# Mutating a nanobody against an ASCH domain protein

The target is an ASCH domain-containing protein from Fumia xinanensis.

Target sequence: MKTIEMHLLPAPFEQIKSGKKQIEIRLYDEKRRKICVGDTIVFSKLPHKTEQLTTVVTDLSCFPTFRMLLEAFPAEQFGFENVTMEEMLEEIYEIYPCERERQWGVLSIHLKCE

Starting nanobody, numbered sequentially along the chain: DVQLVESGGGLVNPGGSLRLSCAASGRVSDKNAYGWFRQAPGKEREFVVAINSEGETYDAVSLEGRFTISRDNAKNTVYLQINSLRPEDTAVYYCASAEDTGDDYYRPREYFAYWGQGTLVTVSS

Predicted starting complex, target first:
């Protein structure tokens, strides 16, 4: 079991803090490949990192694409409400380039706040 | 804190090229990431390009390679090369910086903690 430092944009930070969102989505890059179930993730709120949120990893799943990941779990658990699959993907691709999705694949990180 | 000062803006003809500079000072390190954003009149500030601490670049999906970022760590300076200028490129261009988190988050403006005052690029119609 180890402690991992990660960062969140303001909206998803508040959603995890409030319990509205339980699944964080990331590229399955070299840093994310080191995450294990039972690890602690401390999230700092971007951009100033003055606020932190401590979480425990409860589950991990890998997918080739964000679409497959979003199909695997209820949209509410990602913090999406009343949006289509296409709208969710559009929002995600504003953050993560399609080229990186193809290079790394994607990871669902299931979190419980402490 | 990091201070950022953009320069190189001005009036240019369509089809021309322009190189913007961003001088970084203060608590600068090689671990910084830098980005360029722009804001056209009446529009929201939008992402243009970014470069991470390892030199990898990230482009706006819609801008198709006309904008190239580079960095010179010895001079603490970041550049934006703009080619094939069009009237719709008219905007105030902002340099931004943050300590690189390694999270591929460089497109949202909320990633960046420090911002320059901007330099105006006007492309004649």
């Amino acid at each position: 079991m180890k402690t991992i430092e990660m960062h969140l944009l303001p909206a998803p930070f508040e959603q995890i803090k409030s319990g509205k969102k339980q699944i964080e989505i990331r590229l399955y890059d070299e840093k994310r490949r080191k995450i294990c179930v039972g690890d602690t993730i401390v999230f700092s709120k971007l951009p100033h990192k003055t606020e932190q949120l401590t979480t425990v990893v409860t589950d991990l799943s890998c997918f080739p694409t964000f679409r497959m990941l979003l199909e695997a779990f209820p949209a509410e658990q990602f913090g999406f409400e009343n949006v289509t699959m296409e709208e969710m993907l559009e929002e995600i691709y504003e953050i993560y380039p399609c080229e990186r999705e193809r290079q790394w694949g994607v990871l669902s990180i299931h979190l419980k706040c402490e | 804190d990091v201070q950022l000062v953009e320069s190189g803006g001005g009036l240019v003809n369509p089809g021309g090229s322009l190189r913007l500079s961003c001088a970084a000072s203060g608590r600068v390190s090689d671990k910084n990431a830098y980005g360029w954003f722009r804001q056209a009149p009446g529009k929201e500030r939008e992402f243009v390009v970014a470069i991470n601490s390892e030199g990898e670049t990230y482009d706006a999906v819609s801008l198709e390679g006309r904008f190239t970022i580079s960095r010179d760590n010895a001079k603490n300076t970041v550049y934006l090369q703009i080619n094939s200028l069009r009237p719709e490129d008219t905007a105030v261009y902002y340099c931004a910086s943050a300590e690189d988190t390694g999270d591929d988050y460089y497109r949202p403006r909320e990633y960046f903690a420090y911002w320059g005052q901007g330099t105006l690029v006007t492309v004649s119609s």

All the structures and binding effects described here are predicted by computation, and none has been measured.

## 1. What happens with Y105S?

The binder's Y105, in CDR3, packs against target L9, R26, L46, I95 and Y96. It also hydrogen bonds to R26 and the backbone of H7.

Result: Predicted binding is reduced. Serine only grazes I95. It keeps a hydroxyl, but is probably too short to reach the old partners.

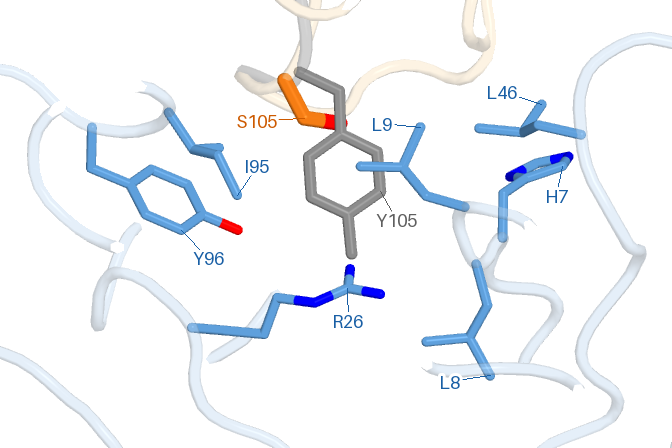
Y105S near target H7, L9, R26 and I95, with the old side chain gray, the new one orange and target residues blue. Only one of the repeated predictions is pictured each time, with dashes for its possible hydrogen bonds; the text follows the consensus of the predictions, so the two can differ.

## 2. How does R107D fare?

R107, in CDR3, hydrogen bonds to the backbone of target Y93.

Result: The mutation is predicted to be severely damaging. No reliable bound structure emerges, so there are no new contacts to read. Aspartate may fail because it is shorter and cannot donate a hydrogen bond to a backbone carbonyl.

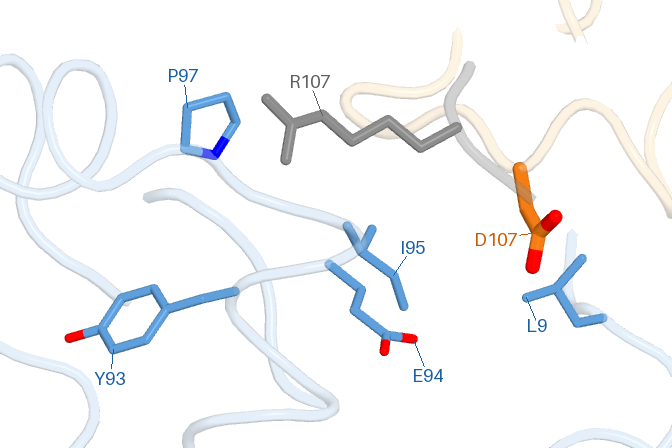
R107D with target Y93, E94 and I95.

## 3. What does Y58W do?

Y58, in CDR2, lies against target P97 and R100 and hydrogen bonds to R100.

Result: Predicted binding is improved, and this variant becomes the template. Tryptophan touches both residues without the hydrogen bond. Its broader ring may cover the proline and arginine better.

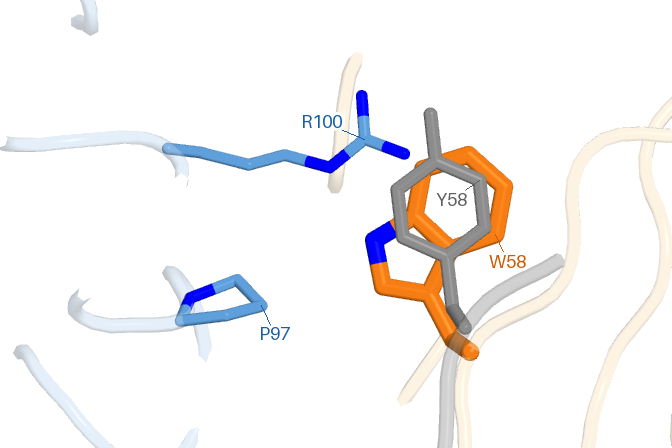
Y58W beside target P97 and R100.

## 4. What follows from D104Y?

D104, in CDR3, contacts target L27 and Y96 and forms a salt bridge with R100.

Result: Predicted affinity is lower. Tyrosine merely brushes I95 and Y96. Binder G102 and D103 gain hydrogen bonds, but W58 leaves target P97 and R100, and binder Y105 loses a hydrogen bond to target E24. On this template, the ring seems to gain too little to replace the salt bridge.

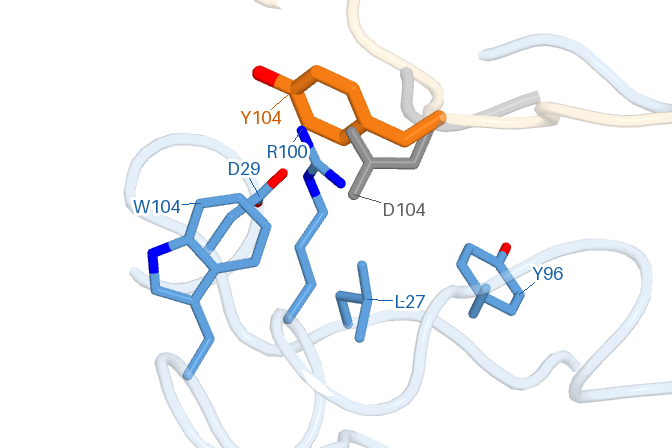
D104Y among target L27, D29, Y96 and R100.

## 5. What is the effect of Y105K?

In the current template, binder Y105 hydrogen bonds to target E24 and R26 and rests on R26, L46 and I95.

Result: The variant ranks worse. Lysine forms a salt bridge with E24 and still touches R26 and I95, but loses L46. Its positive charge also sits near R26, which may offset the new pairing.

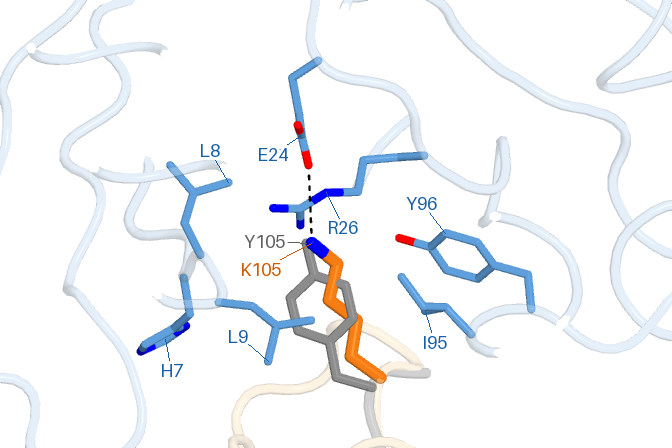
Y105K with target E24, R26 and I95.

## 6. Does T57A change anything?

T57, in CDR2, has no consistent contact with the target.

Result: T57A is predicted to impair binding. Alanine makes no lasting contact either, yet binder D104 comes away from target L27 and Y96, and binder Y105 loses its bond to E24. The effect appears indirect, with no local contact to explain it.

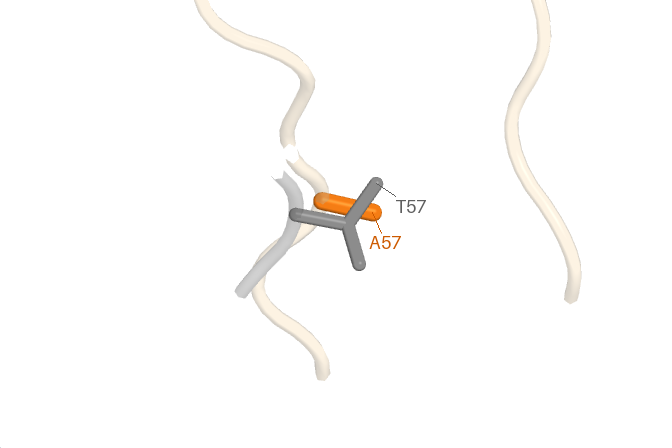
T57A, with no target residue near enough to be drawn.

## 7. How does Y105G compare?

This mutation removes the binder side chain that contacts target E24, R26, L46 and I95.

Result: Predicted binding is sharply reduced. Glycine hardly touches I95. Binder D103 picks up target H7 and K31, but D104 moves near the like-charged target D29, and R107 loses contact with P97. Both the missing ring and a more flexible loop could contribute.

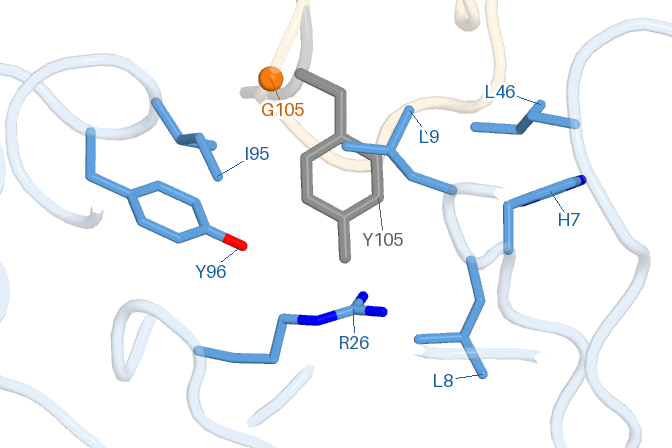
Y105G near target L9, R26, L46 and I95.

## 8. What comes of T101A?

T101, in CDR3, sits against target H7.

Result: Predicted affinity is much lower. Alanine still touches H7, and binder G102 and D103 gain contacts, while D104 loses its salt bridge with target R100. These shifts do not readily explain so large a drop. Threonine's branched, polar side chain may help shape the loop.

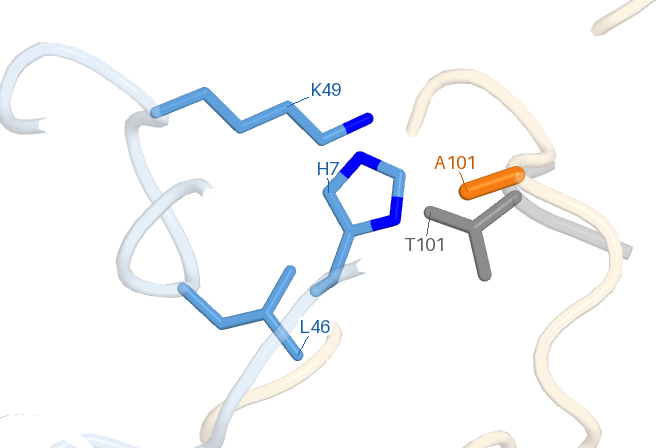
T101A with target H7, L46 and K49.

## 9. What does P108F do?

P108, in CDR3, contacts target L9.

Result: P108F is predicted to be advantageous and joins Y58W in the template. Phenylalanine keeps L9 and extends to target E94 and I95. Elsewhere, W58 loses its contacts with P97 and R100, and binder D103 loses a salt bridge with R32. The gain could come from wider packing, or from freeing the backbone of proline's constraint.

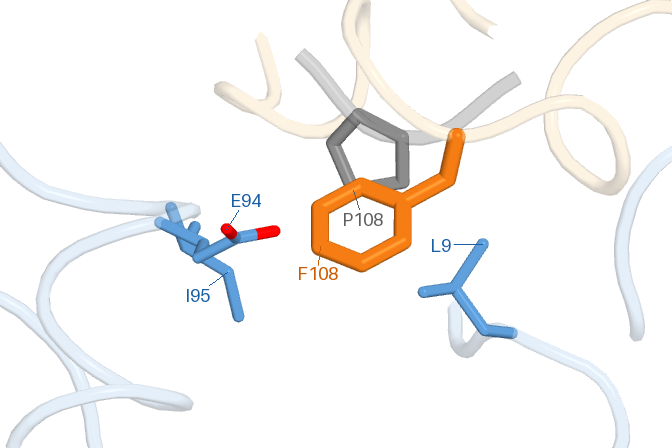
P108F beside target L9, E94 and I95.

## 10. How does Y105V fare?

Binder Y105 now packs against target L9, L46 and I95 and hydrogen bonds to R26.

Result: The variant ranks far worse. Valine retains only L9. Binder D103 gains packing against target H7, while F108 loses E94. A short hydrophobic group apparently cannot span this site, and it offers R26 no polar partner.

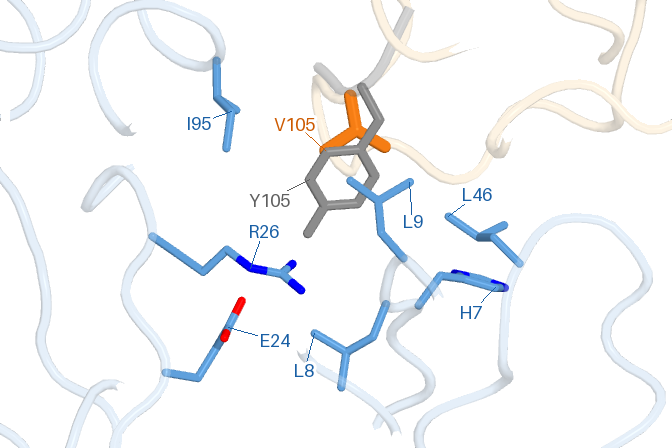
Y105V among target L9, R26, L46 and I95.

## 11. What happens with D103G?

D103, in CDR3, hydrogen bonds to target H7 and forms a salt bridge with R26.

Result: Predicted binding is reduced. Glycine makes no steady contact. Binder E99 and T101 form new contacts with target K49, but these do not seem to make up for the missing carboxylate.

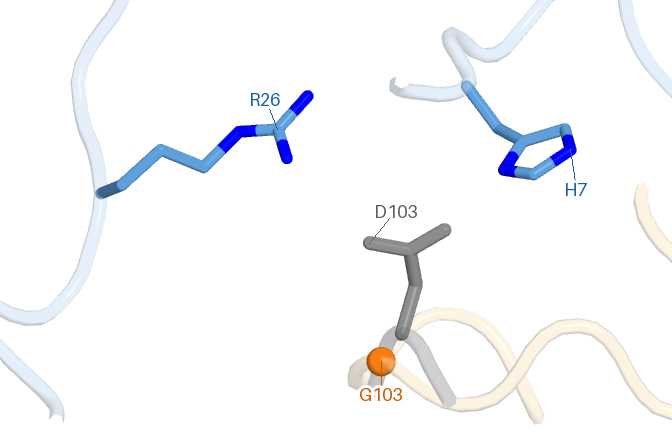
D103G next to target H7 and R26.

## 12. What is the effect of Y111W?

Y111, in CDR3, rests against target L46.

Result: The mutation is predicted to impair binding greatly. Tryptophan still contacts L46, but binder D103 loses its salt bridge with target R26. The larger ring may nudge the loop out of position, though its own contacts do not show why.

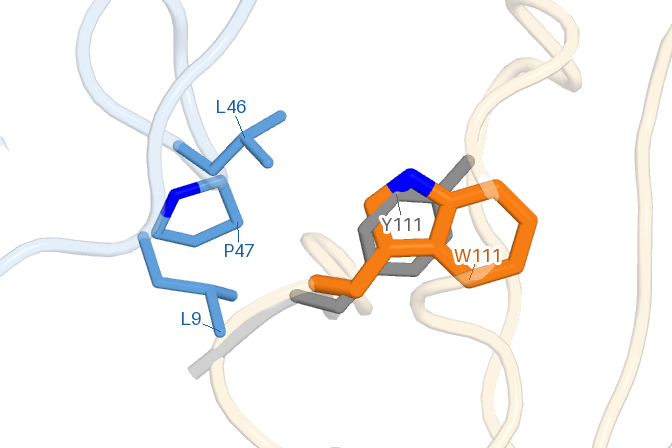
Y111W with target L9, L46 and P47.

## 13. What follows from D103N?

Binder D103 pairs with target H7 and R26. Asparagine has nearly the same shape and no charge.

Result: Predicted affinity is lower. N103 makes only faint contact with either residue. Because size hardly changes, this points to the negative charge as the useful feature.

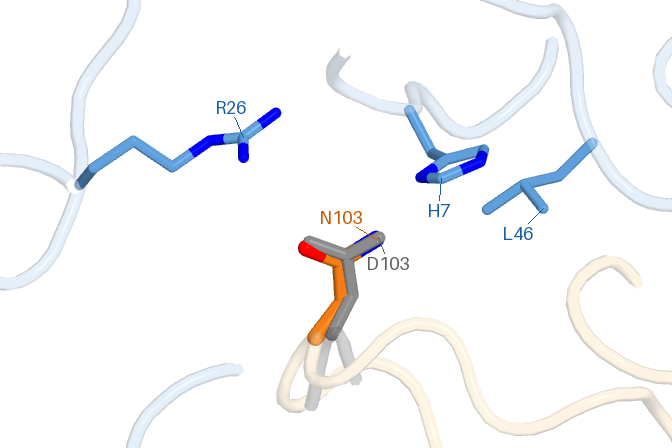
D103N near target H7, R26 and L46.

## 14. How does T101R compare?

Here a long, positively charged side chain replaces binder T101, which touches target H7.

Result: Predicted binding is strongly reduced. Arginine keeps H7, forms a salt bridge with target E5 and makes a backbone hydrogen bond to K31. Binder E56, W58 and G102 gain contacts too. However, the new charge lies near target K49, and binder F108 loses L9. Repulsion may contribute, but alanine's similar outcome suggests that the loop depends on threonine's particular shape.

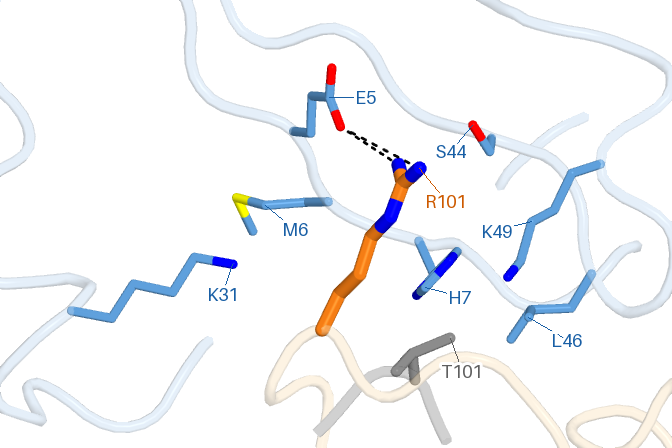
T101R among target E5, H7, K31 and K49.

## 15. What does D104Y do on this template?

With F108 present, binder D104 contacts target I95 and Y96 and forms a salt bridge with R100.

Result: Predicted binding is improved, and D104Y enters the template. Tyrosine lies against target L27, I95, Y96, P97 and R100 and hydrogen bonds to R100. Binder E56 gains a salt bridge with that same arginine.

The mutation ranked worse in variant 4, and P108F is the only difference between the two templates. The change at 108 probably lets the loop seat the ring against this largely hydrophobic patch.

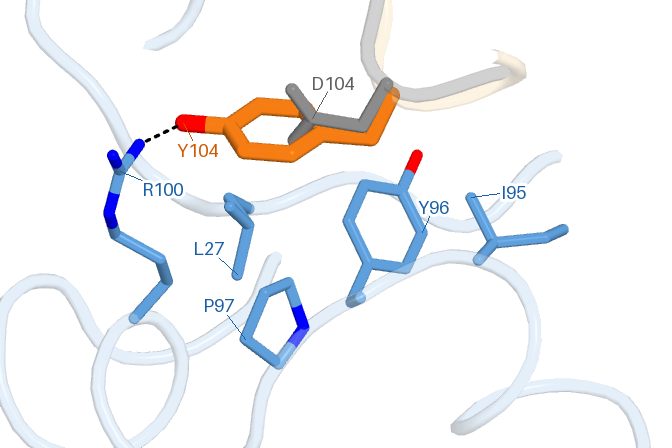
D104Y with target L27, I95, Y96, P97 and R100.

## 16. What comes of Y105H?

Binder Y105 contacts target L9, L46 and I95 and hydrogen bonds to R26 and the H7 backbone.

Result: The variant ranks worse. Histidine keeps L9 and I95 but loses L46 and the hydrogen bonds, and binder F108 slips off target E94. The smaller ring probably lacks the reach of tyrosine and its hydroxyl.

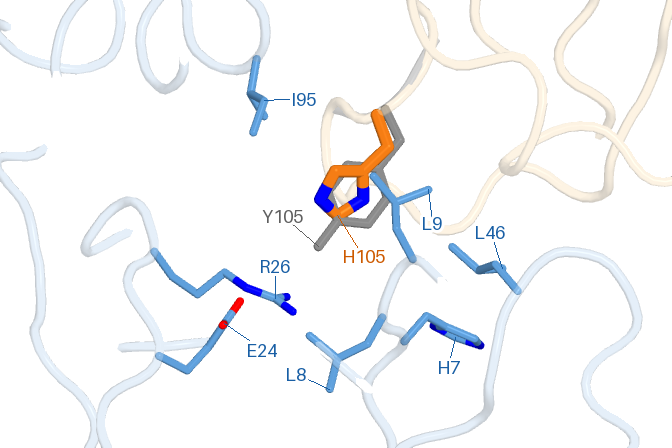
Y105H near target H7, L9, R26 and I95.

## 17. How does F108N fare?

Binder F108 lies against target L9, E94 and I95.

Result: Predicted binding is essentially unchanged, and the template keeps F108. Asparagine touches only L9, so the ring's extra packing looks dispensable once Y104 is present. The earlier gain may have owed something to removing proline.

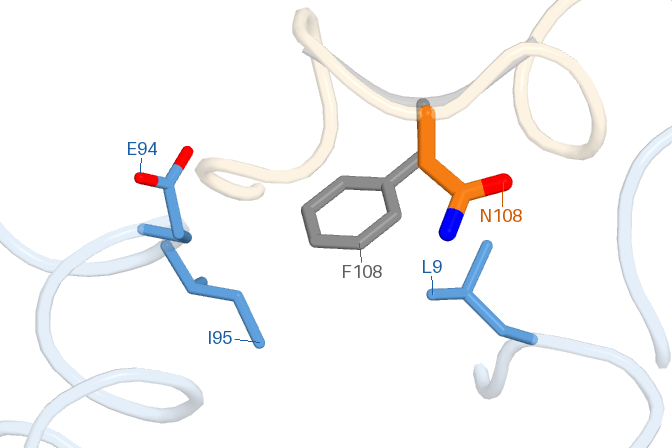
F108N beside target L9, E94 and I95.

## 18. What happens with D103L?

A hydrophobic side chain replaces binder D103, the polar partner of target H7 and R26.

Result: D103L is predicted to be highly damaging. Leucine only packs against H7. Binder Y105 also loses its hydrogen bonds to H7 and R26, and F108 loses E94. A nonpolar group here seems to disrupt the neighboring polar network as well as removing the charge.

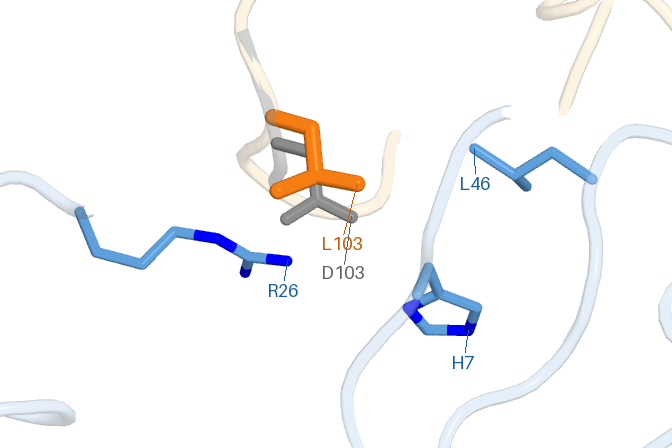
D103L with target H7, R26 and L46.

## 19. What does Y105S do on this template?

Now next to Y104, binder Y105 contacts target H7, L9, R26, L46 and I95.

Result: Predicted affinity is lower, as in variant 1. Serine touches only L9, and binder F108 loses target E94. The neighboring tyrosine apparently cannot stand in for the one at 105.

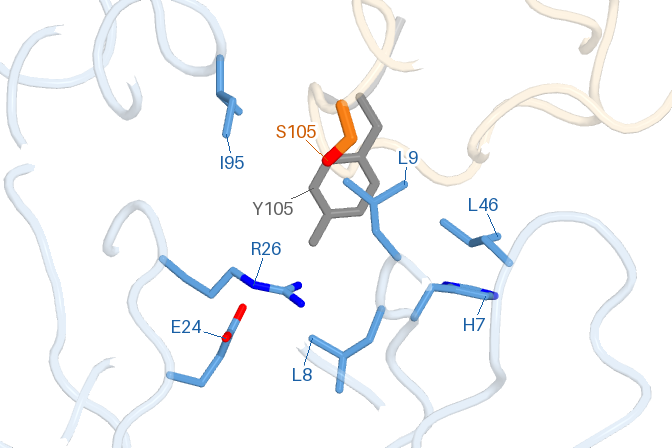
Y105S among target H7, L9, R26, L46 and I95.

## What this target wants from a binder

The best design carries Y58W, D104Y and P108F. It ranks far better than the starting nanobody, and its interface is predicted with confidence.

Final sequence: DVQLVESGGGLVNPGGSLRLSCAASGRVSDKNAYGWFRQAPGKEREFVVAINSEGETWDAVSLEGRFTISRDNAKNTVYLQINSLRPEDTAVYYCASAEDTGDYYYRFREYFAYWGQGTLVTVSS

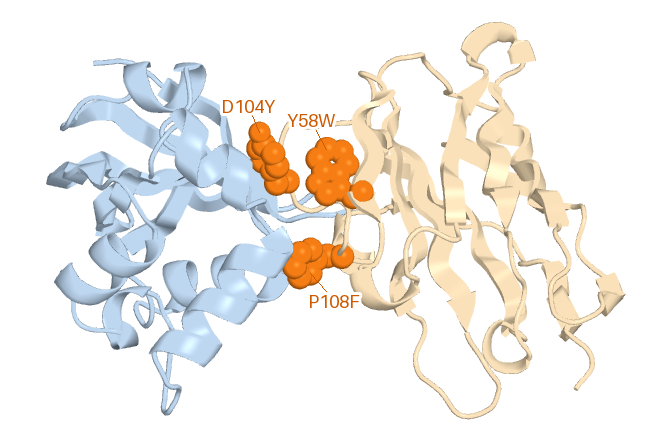
The final complex, with the target pale blue, the binder pale orange and the side chains that differ from the start as orange spheres.

The predictions favor an interface carried by CDR3. At binder position 105 they favor tyrosine, which spans target L9, L46 and I95 while hydrogen bonding to H7 and R26. Every replacement tried ranks worse. Position 103 does best with a negative charge facing H7 and R26. Position 104 benefits from a tyrosine over target L27 and I95 through P97, with a hydrogen bond to R100, but this gain appears only after P108F.

Position 108 is more permissive: phenylalanine outranks proline, and asparagine does about as well as phenylalanine in the final design. Tryptophan is favored at 58, although it has no steady contact in the final model. Binder E56 and E99 pair with target R100 and K49, and binder E110 and A113 rest on target P10 and P47, but none of these positions is tested by mutation.

The predictions also favor keeping binder T57, T101, R107 and Y111. They argue most strongly against glycine or valine at 105, leucine at 103, aspartate at 107, alanine or arginine at 101, and tryptophan at 111. Extra contacts alone do not ensure higher predicted affinity, and a mutation that ranks worse on one template can be worth retrying after a nearby residue changes.